The surface covered by this binder was built around a stretch of the target's strands, with a largely hydrophobic helical face on one side and a further strand with adjoining loops on the other. The target was an IclR family transcriptional regulator domain-containing protein from Pseudomonas, possibly a single domain of it, and the binder was a 66-residue miniprotein.

Target sequence: LYIARSAIPQRLISVDLSVGSRLPAYCTSMGRILLAALDDDSLHDYLNNADLQAKTSRTLHTPEALWECLQQVRQQGWCLVDQELEQGLRSLAVPVYDSSGHVLAAMNVSTHAGRVPARELEQRFLPIMLNASRELSSQLFKPL

Starting binder: MSEKILKVLRKAYEDFYEDEKEYLKKKYSDPKKIEELAKKVMNFIRIPNVLSRSSPEEIKIEFSVN

Modelled complex:
């Protein structure tokens, strides 16, 4: 555990969000974006075979709860995960699309839950994330 | 590819910073205080990203701006 520059850490996030880190898909915002992009058979297979452990008291960890959550993600096109991987970690993710309209990647903004309320993350940061996703999708598939 | 992705992510980080400053102007008038508070918020912002392979049991972070 590395406490970089805080002299008085009060809301330390221990999960490693640096490049190369691996995280469970079912309880992360980026993972749920990717899971929501699966077809129904693949998603059912994932939910029935994954080791769905509760990481916090807030974690959705049953196939039924996750299925319902992921249908909402499919409908709205973004995902907010509020302290399900780690207490204090709040994340918002949007998909990035290829030229065929399939989800190619997920973009995320993560913050400490005590700094940015969930409603403000959704109301203020989501539009910025959606715009960045459109720009990235455009850049990856420029015409010849 | 990674250079284009990082440029977009860095711009998004800058957009969050400017948005936070505009939000804080609703409560504070001192520009130095606004910048100080906005920077404190940005210290907790991370932009991790993944490249989809269509069936992720476990995601791997491939890009980040912090």
């Amino acid at each position: 555990l590395y406490i970089a520059r805080s002299a008085i850490p009060q809301r330390l996030i221990s999960v490693d969000l640096s490049v190369g880190s691996r995280l469970p898909a079912y309880c992360t915002s980026m993972g749920r974006i990717l899971l929501a992009a699966l077809d129904d058979d693949s998603l059912h297979d994932y939910l029935n075979n994954a080791d769905l452990q509760a990481k916090t008291s807030r974690t959705l960890h049953t196939p039924e709860a996750l299925w319902e959550c992921l249908q909402q993600v499919r409908q709205q096109g973004w995902c907010l995960v509020d302290q399900e991987l780690e207490q204090g970690l709040r994340s918002l993710a949007v998909p990035v699309y290829d030229s065929s309209g399939h989800v190619l990647a997920a973009m995320n903004v993560s913050t400490h839950a005590g700094r940015v309320p969930a409603r403000e993350l959704e109301q203020r940061f989501l539009p910025i994330m959606l715009n960045a996703s459109r720009e990235l999708s455009s850049q990856l598939f420029k015409p010849l | 590819m990674s250079e284009k992705i990082l440029k977009v992510l860095r711009k998004a980080y800058e957009d969050f910073y400017e948005d936070e400053k505009e939000y804080l102007k609703k409560k504070y008038s001192d520009p130095k205080k606004i910048e100080e508070l906005a920077k404190k918020v940005m210290n907790f912002i991370r932009i991790p990203n993944v490249l989809s392979r269509s069936s992720p049991e476990e995601i791997k972070i491939e890009f980040s701006v912090n």

All structures and outcomes were computed, and none was confirmed by experiment.

At the start, the binder's first helix lay along the target from Glu120 to Leu140. Its first strand paired with the backbone of the target's Ala106 and Ser110, and its second with the target's Gly20, Ser21 and Leu23. Each variant was made from the best design so far, called the template, and compared with it. Every swap was in the binder.

When phenylalanine in place of Tyr23 and proline in place of Glu57 were introduced, predicted binding was greatly weakened. Tyr23, in the first helix, had hydrogen-bonded to the target's Glu120 and rested against its Arg124, and phenylalanine lacks the hydroxyl for that bond. Glu57, in the loop before the second strand, had bonded to the backbone of the target's Ala25 and touched its Tyr46. The variant had no reliable placement, and the loss could not be divided between the swaps.

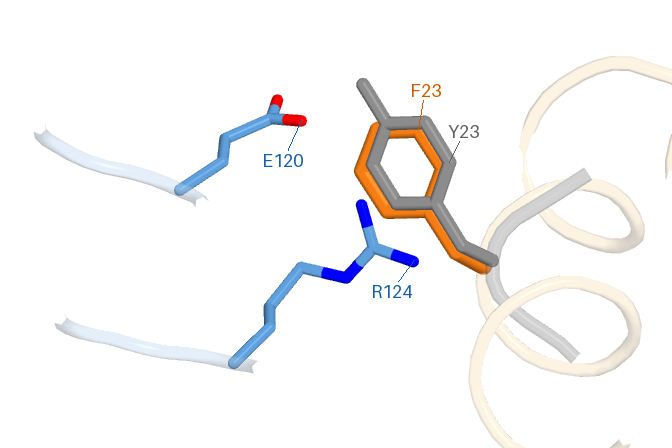
Phenylalanine in place of Tyr23, with the old side chain in gray, the new one in orange and the target's Glu120 and Arg124 in blue. The close-ups each come from a single predicted structure, whose polar contacts are dashed; the description keeps to bonds found in a majority of the models.

Threonine in place of Ile47, with tyrosine in place of Glu57, seemed to diminish predicted affinity sharply. Ile47, in the first strand, had only grazed the target's Asn108. Tyrosine could in principle have kept the backbone bond to the target's Ala25, but its ring may have suited the loop poorly. With no trustworthy complex, either swap could have been responsible.

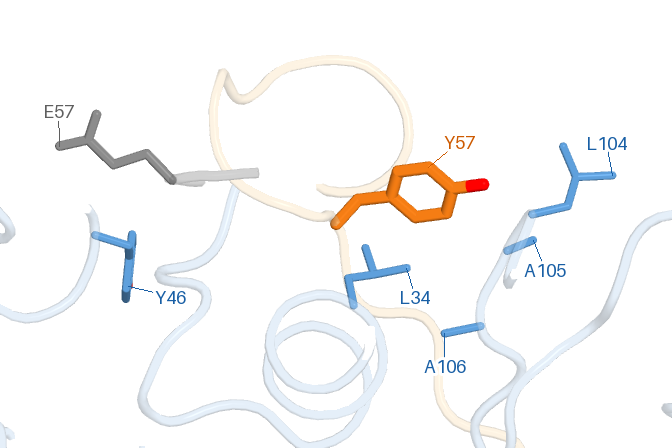
Tyrosine in place of Glu57, laid onto the earlier pose, with the target's Leu34, Tyr46 and Leu104 to Ala106.

In the variant with alanine in place of Val50 and tryptophan in place of Glu58, the modelled bond with the target was far weaker than in the template. Val50, in the first strand, had leaned on the target's Met30 and paired with its Ala106 backbone. Glu58, in the second strand, had formed a salt bridge with the target's Arg22. The swaps removed hydrophobic bulk at one site and charge at the other, and the binder's position became uncertain.

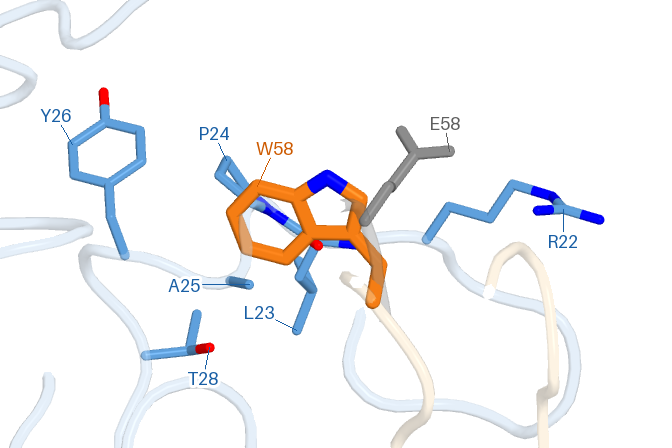
Tryptophan in place of Glu58, laid onto the earlier pose, with the target's Arg22 to Tyr26 and Thr28.

When proline in place of Glu57 was introduced alone, computed binding was again greatly weakened. No dependable arrangement emerged, so this swap was enough to account for the earlier loss without any change at Tyr23. Proline restricts the backbone and has no amide hydrogen, which may have disturbed the loop's bond to the target's Ala25.

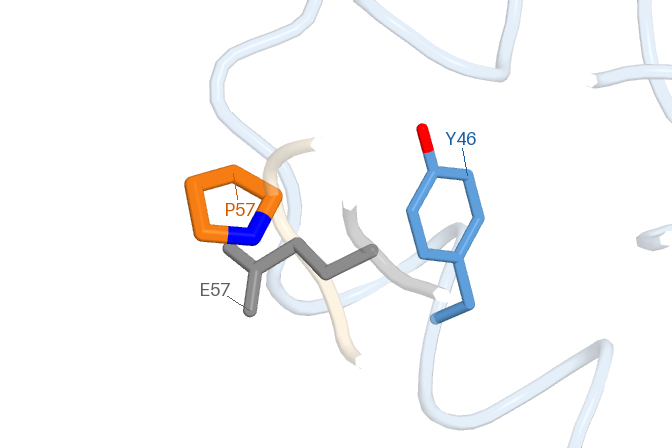
Proline in place of Glu57, with the target's Tyr46.

Lysine in place of Asn43, with tyrosine in place of Glu58, seemed to leave predicted affinity about intact. Position 43, in the second helix, had no lasting contact with the target before or after. Tyrosine gave up the salt bridge to the target's Arg22 and only brushed its Leu23, Pro24 and Ala25. The bridge thus appeared dispensable in this pairing, and the template stayed unchanged.

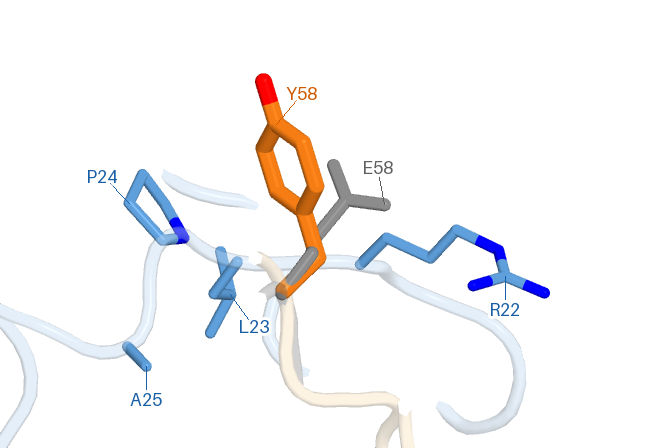
Tyrosine in place of Glu58, with the target's Arg22, Leu23, Pro24 and Ala25.

In the variant with glutamate in place of Asp15 and methionine in place of Phe63, the predicted bond was weaker than in the template. Position 15, in the first helix, stayed against the target's Ile128. In the second strand, Phe63 had skimmed the target's Val19, whereas methionine reached its Leu23 and Met30. The binder shifted, and its Lys11 gained a salt bridge with the target's Glu135. These added contacts did not explain the decline.

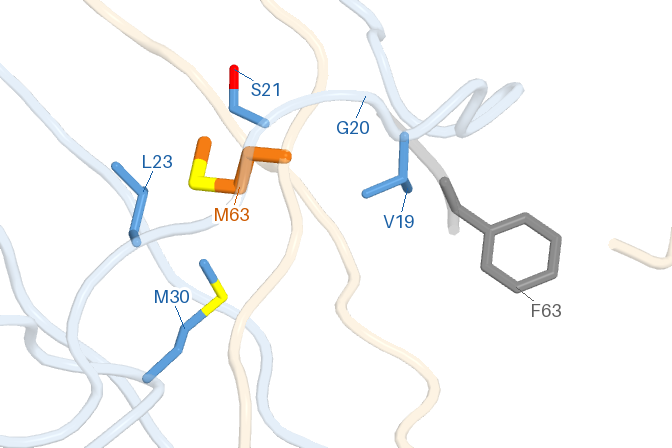
Methionine in place of Phe63, with the old binder laid onto the new pose and the target's Val19 to Ser21, Leu23 and Met30.

When aspartate in place of Glu20 and leucine in place of Asn43 were introduced, modelled binding was severely weakened. Glu20, in the first helix, had formed a salt bridge with the target's Arg124, while Asn43 had no regular partner on the target. The shorter aspartate may have fallen short of the arginine, but the docking was too uncertain to show this, and leucine could also have contributed.

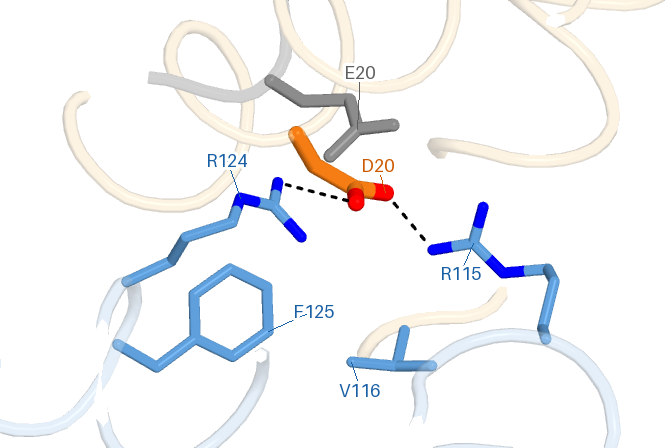
Aspartate in place of Glu20, with the target's Arg115, Val116, Arg124 and Phe125.

Glutamate in place of Lys40 seemed to enhance predicted affinity, and this variant became the template. The lysine, in the second helix, had made no persistent contact, whereas glutamate formed a salt bridge with the target's Arg115. Reversing a positive charge near an arginine was a plausible source of the gain. Elsewhere, the binder's Ser52 gained a hydrogen bond to the backbone of the target's Leu104, and its Glu57 left the target's Tyr46.

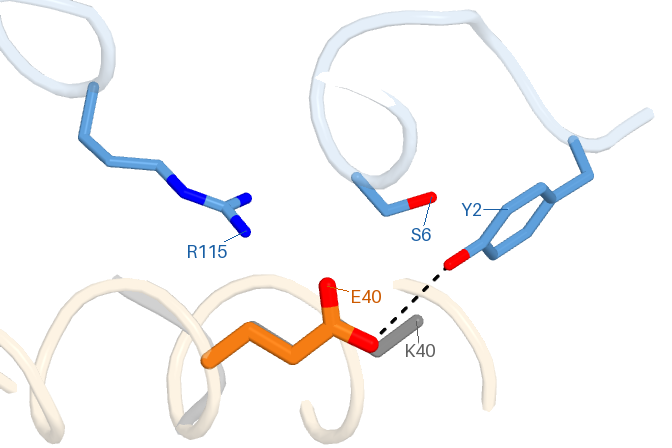
Glutamate in place of Lys40, with the target's Tyr2, Ser6 and Arg115.

In the variant with histidine in place of Arg46 and tryptophan in place of Pro56, the computed bond was weaker than in the template. Histidine, in the first strand, kept the backbone bond to the target's Ser110 but lost arginine's contact with its Leu17. In the loop, Pro56 had rested on the target's Tyr46, while tryptophan met its Leu34. The binder moved, and backbone pairing with the target's Asn108 passed from the binder's Pro48 to Asn49, suggesting that the strand had slipped.

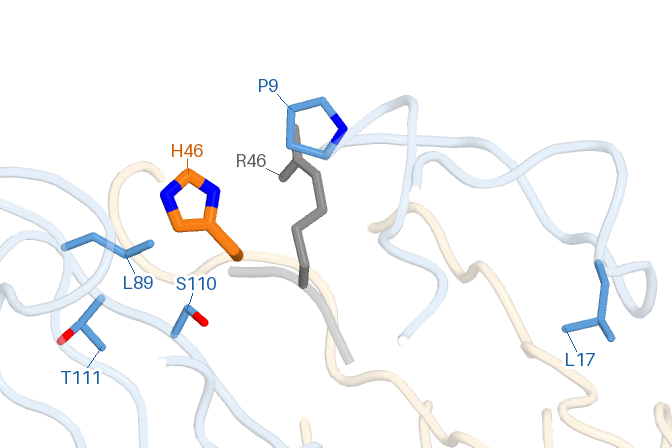
Histidine in place of Arg46, with the target's Pro9, Leu17, Leu89, Ser110 and Thr111.

When methionine in place of Ser55 was introduced, predicted binding was weakened. The serine had no consistent contact, and methionine reached from the loop to the target's Leu34, Leu35 and Leu38. However, the binder's Ser52 lost its hold on the target's Leu104, and its Glu58 lost the salt bridge to Arg22. Reaching the leucines may have pulled the loop out of position.

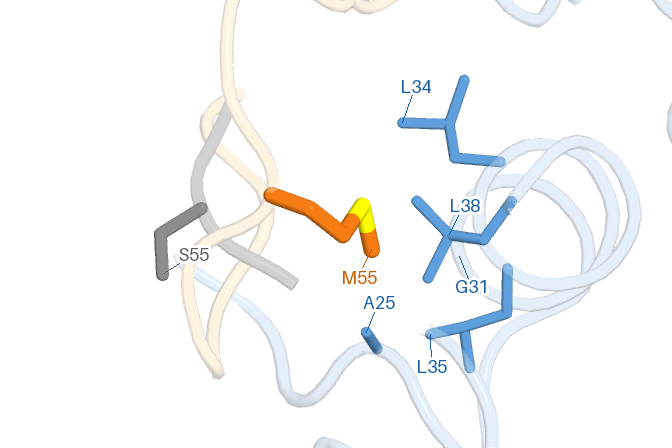
Methionine in place of Ser55, with the target's Ala25, Gly31, Leu34, Leu35 and Leu38.

Serine in place of Glu58 seemed to diminish modelled affinity drastically. The glutamate had lain against the target's Arg22 and paired with its charge, and the variant could not be placed with any certainty. Since tyrosine had been tolerated here alongside another swap, lost charge was an incomplete explanation. Serine may have been too small to support this end of the strand.

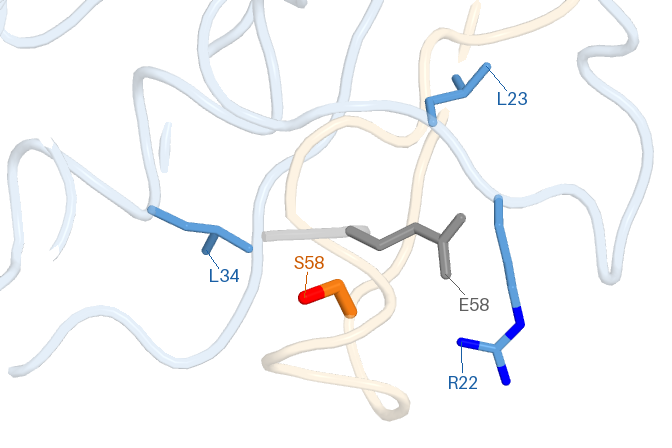
Serine in place of Glu58, laid onto the earlier pose, with the target's Arg22, Leu23 and Leu34.

In the variant with tryptophan in place of Asp19 and phenylalanine in place of Ile61, the predicted bond was much weaker than in the template. Asp19, in the first helix, had bridged to the target's Arg124 and touched its Ile128. Ile61, in the second strand, had nestled among the target's Leu17, Ser18, Val19 and Leu23 while pairing with the Gly20 and Ser21 backbone. Either aromatic ring could have crowded its site, but no credible complex was available to tell.

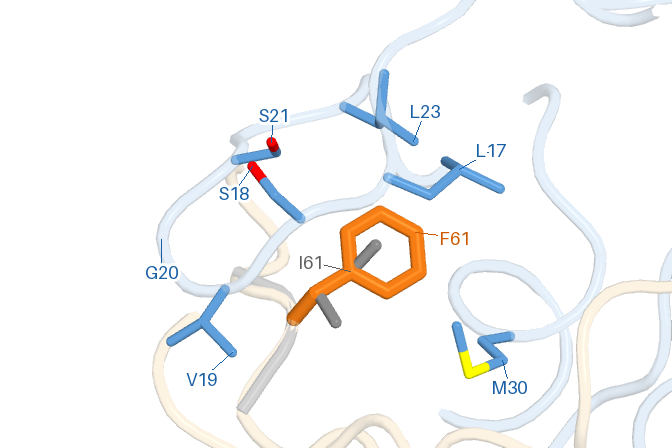
Phenylalanine in place of Ile61, with the target's Leu17 to Ser21, Leu23 and Met30.

When leucine in place of Tyr28 and methionine in place of Ile61 were introduced, computed binding was greatly weakened. Loop position 28 had no stable contact with the target in either form. Methionine lost all of isoleucine's contacts and merely grazed the target's Arg22. The binder shifted, its Leu51 pairing with the target's Ala106 and its Glu40 parting from Arg115. Isoleucine's branched, strand-favoring shape may have mattered, though losing Tyr28 could have affected the binder's own fold.

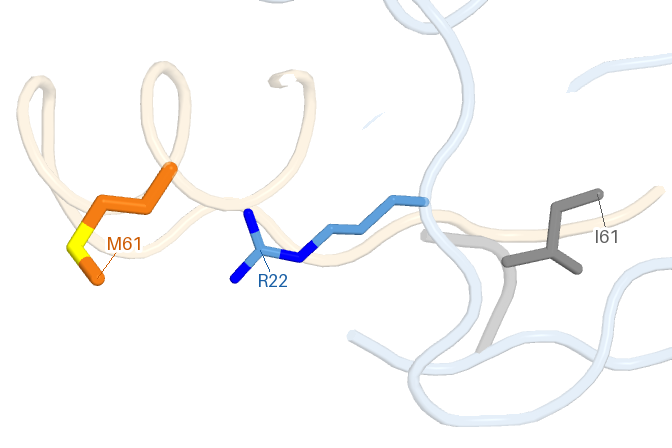
Methionine in place of Ile61, with the old binder laid onto the new pose and the target's Arg22.

Lysine in place of Arg46, with serine in place of Pro48, seemed to enhance predicted affinity, and both swaps joined Glu40 in the template. Lysine kept arginine's contacts with the target's Leu17 and Ser110. Serine, in the same strand, preserved proline's contact with the target's Met30 and its backbone pairing with Asn108, and added a hydrogen bond from its own backbone to Asn108. The binder's Phe44 also gained a backbone hydrogen bond to the target's Thr111. Freeing an amide hydrogen at position 48 may have helped, but neither swap was tested alone.

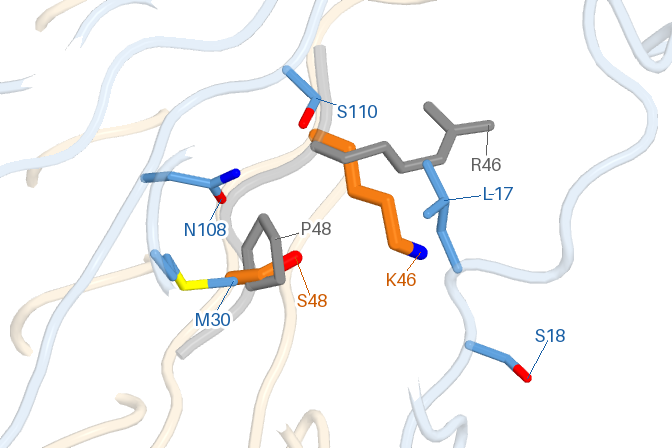
Serine in place of Pro48 and lysine in place of Arg46, with the target's Leu17, Ser18, Met30, Asn108 and Ser110.

In the variant with leucine in place of Lys4 and glutamate in place of Asp19, the modelled bond was about as strong as in the template. Both swaps lay in the first helix. Leucine settled against the target's Leu136, Gln139 and Leu140, where lysine had made only glancing contact. Glutamate kept the salt bridge to the target's Arg124 and also reached its Phe125. The binder's Ile45 and Ile59 meanwhile left the target's Phe125 and Gly31, respectively, perhaps offsetting the gains. Neither swap was kept.

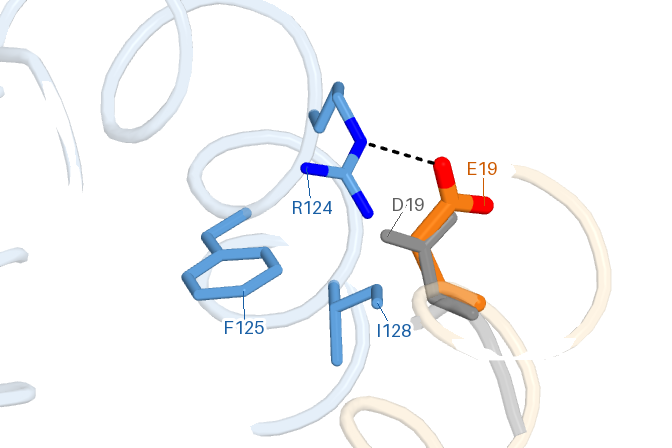
Glutamate in place of Asp19, with the target's Arg124, Phe125 and Ile128.

When threonine in place of Glu40 and alanine in place of Ser48 were introduced, predicted binding was severely weakened. In this template Glu40 only brushed the target's Arg115, and Ser48 bonded to the target's Asn108 through backbone atoms that alanine also has. The old contacts therefore gave no clear reason why the variant lacked a reliable placement.

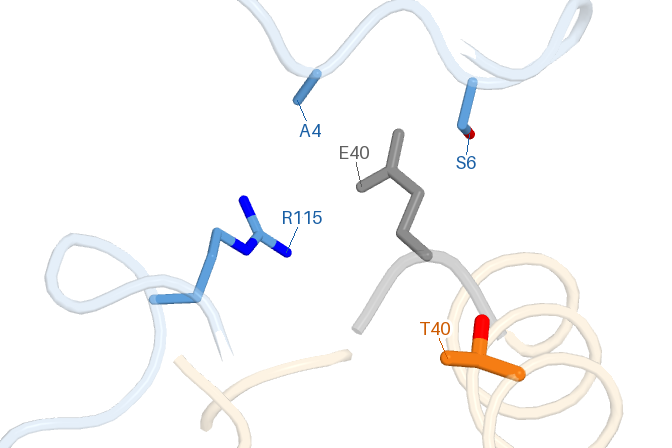
Threonine in place of Glu40, laid onto the earlier pose, with the target's Ala4, Ser6 and Arg115.

Leucine in place of Glu40, with tyrosine in place of Ile59, seemed to diminish computed affinity sharply. Leucine lost the light contact with the target's Arg115. Tyrosine, in the second strand, kept the backbone bond to the target's Leu23 and stayed against its Ala25 and Gly31, but lost isoleucine's packing with Leu23 and Met30. The binder's Val50 left the target's Leu34, and its Ser52 gained a bond to the target's Val103 backbone. Poorer hydrophobic fit, the missing negative charge, or both could have been responsible.

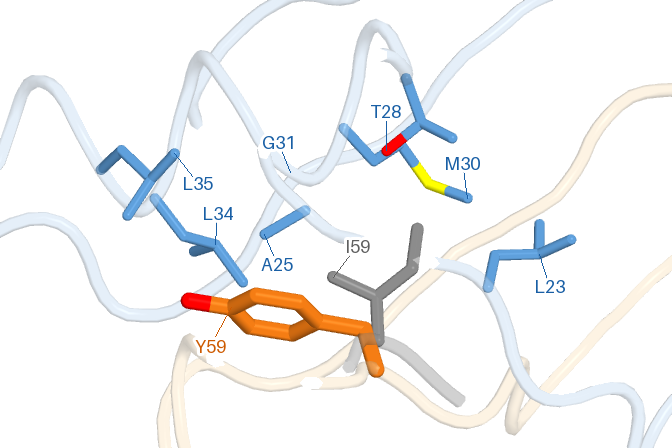
Tyrosine in place of Ile59, with the target's Leu23, Ala25, Thr28, Met30, Gly31, Leu34 and Leu35.

In the variant with phenylalanine in place of Asn49 and threonine in place of Val50, the predicted bond was far stronger than in the template, and both swaps were carried forward. Asn49, in the first strand, had hydrogen-bonded to the backbone of the target's Ala106, whereas phenylalanine lay against its Ala105 and Leu136. Threonine, branched like valine, kept the Met30 and Ala106 contacts but lost Leu34. The binder's Phe44 also lost its bond to the target's Thr111, and its Ile59 left Ala25 and Gly31. Burying a ring against nonpolar residues was a likely benefit, although the swaps were not separated.

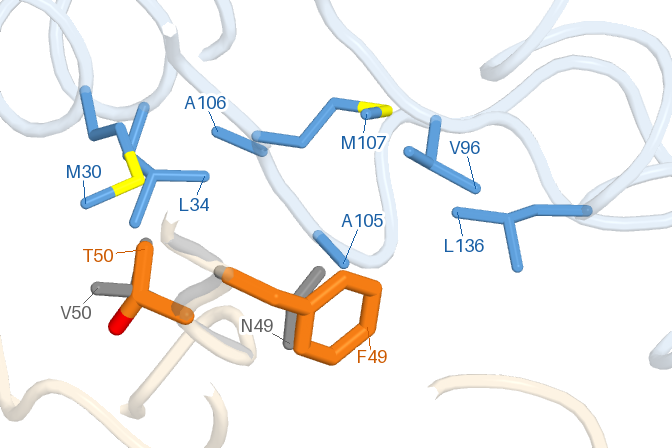
Threonine in place of Val50 and phenylalanine in place of Asn49, with the target's Met30, Leu34, Val96, Ala105 to Met107 and Leu136.

When phenylalanine in place of Leu51 and glycine in place of Pro56 were introduced, modelled binding was weakened. Leu51, in the first strand, had lightly touched the target's Leu34, Leu104 and Ala105, while phenylalanine met its Phe141. Glycine lost proline's contact with the target's Tyr46 and may have loosened the loop. The binder shifted, its Ile45 leaving the target's Val109 and its Lys46 leaving Leu17. The template was retained.

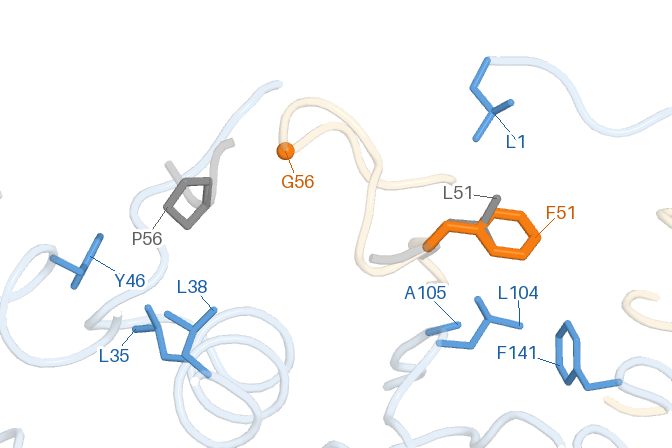
Phenylalanine in place of Leu51 and glycine in place of Pro56, with the target's Leu34, Leu35, Leu38, Tyr46, Leu104, Ala105 and Phe141.

The best design overall carried Glu40, Lys46, Ser48, Phe49 and Thr50. It was predicted to bind far better than the starting binder, and its interface was modelled with confidence.

Final binder: MSEKILKVLRKAYEDFYEDEKEYLKKKYSDPKKIEELAKEVMNFIKISFTLSRSSPEEIKIEFSVN

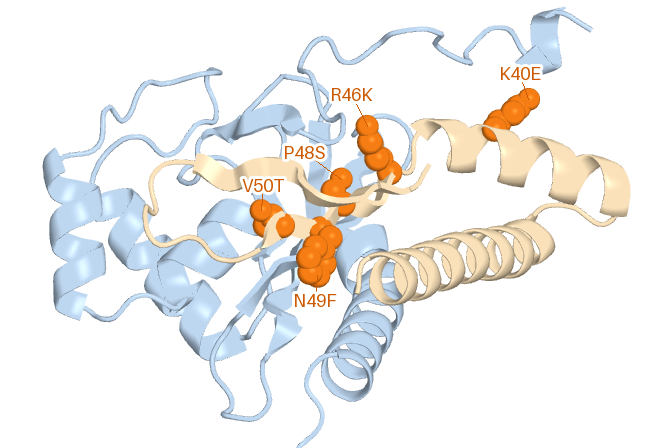
The whole final complex, with the target in pale blue, the binder in pale orange and the side chains that differ from the start as orange spheres.

The predictions favored a binder that paired its backbone with the target at Ala106, Asn108 and Ser110 and again from Gly20 to Ala25. Along the binder's first strand, they favored long side chains at 46 to reach the target's Leu17, serine at 48, an aromatic ring at 49 against the target's Ala105 and Leu136, and a small branched residue at 50 over its Met30. These preferences came from paired swaps. In the second strand, they favored keeping isoleucine at 59 and 61, and glutamate over serine at 58.

The binder's Ile5, Val8 and Phe16 supplied hydrophobic cover for the target's helical face and were never varied. Acidic side chains were favored near the target's arginines, at binder positions 19 and 20 for Arg124 and, on the evidence of a single swap, at 40 for Arg115. The clearest things to avoid were methionine at 55, proline at 57 and serine at 58, each of which lowered predicted binding on its own. Replacing Pro56 also fared poorly in both pairings, and extra hydrophobic contact brought no predicted benefit when the binder shifted or its loop lost existing bonds.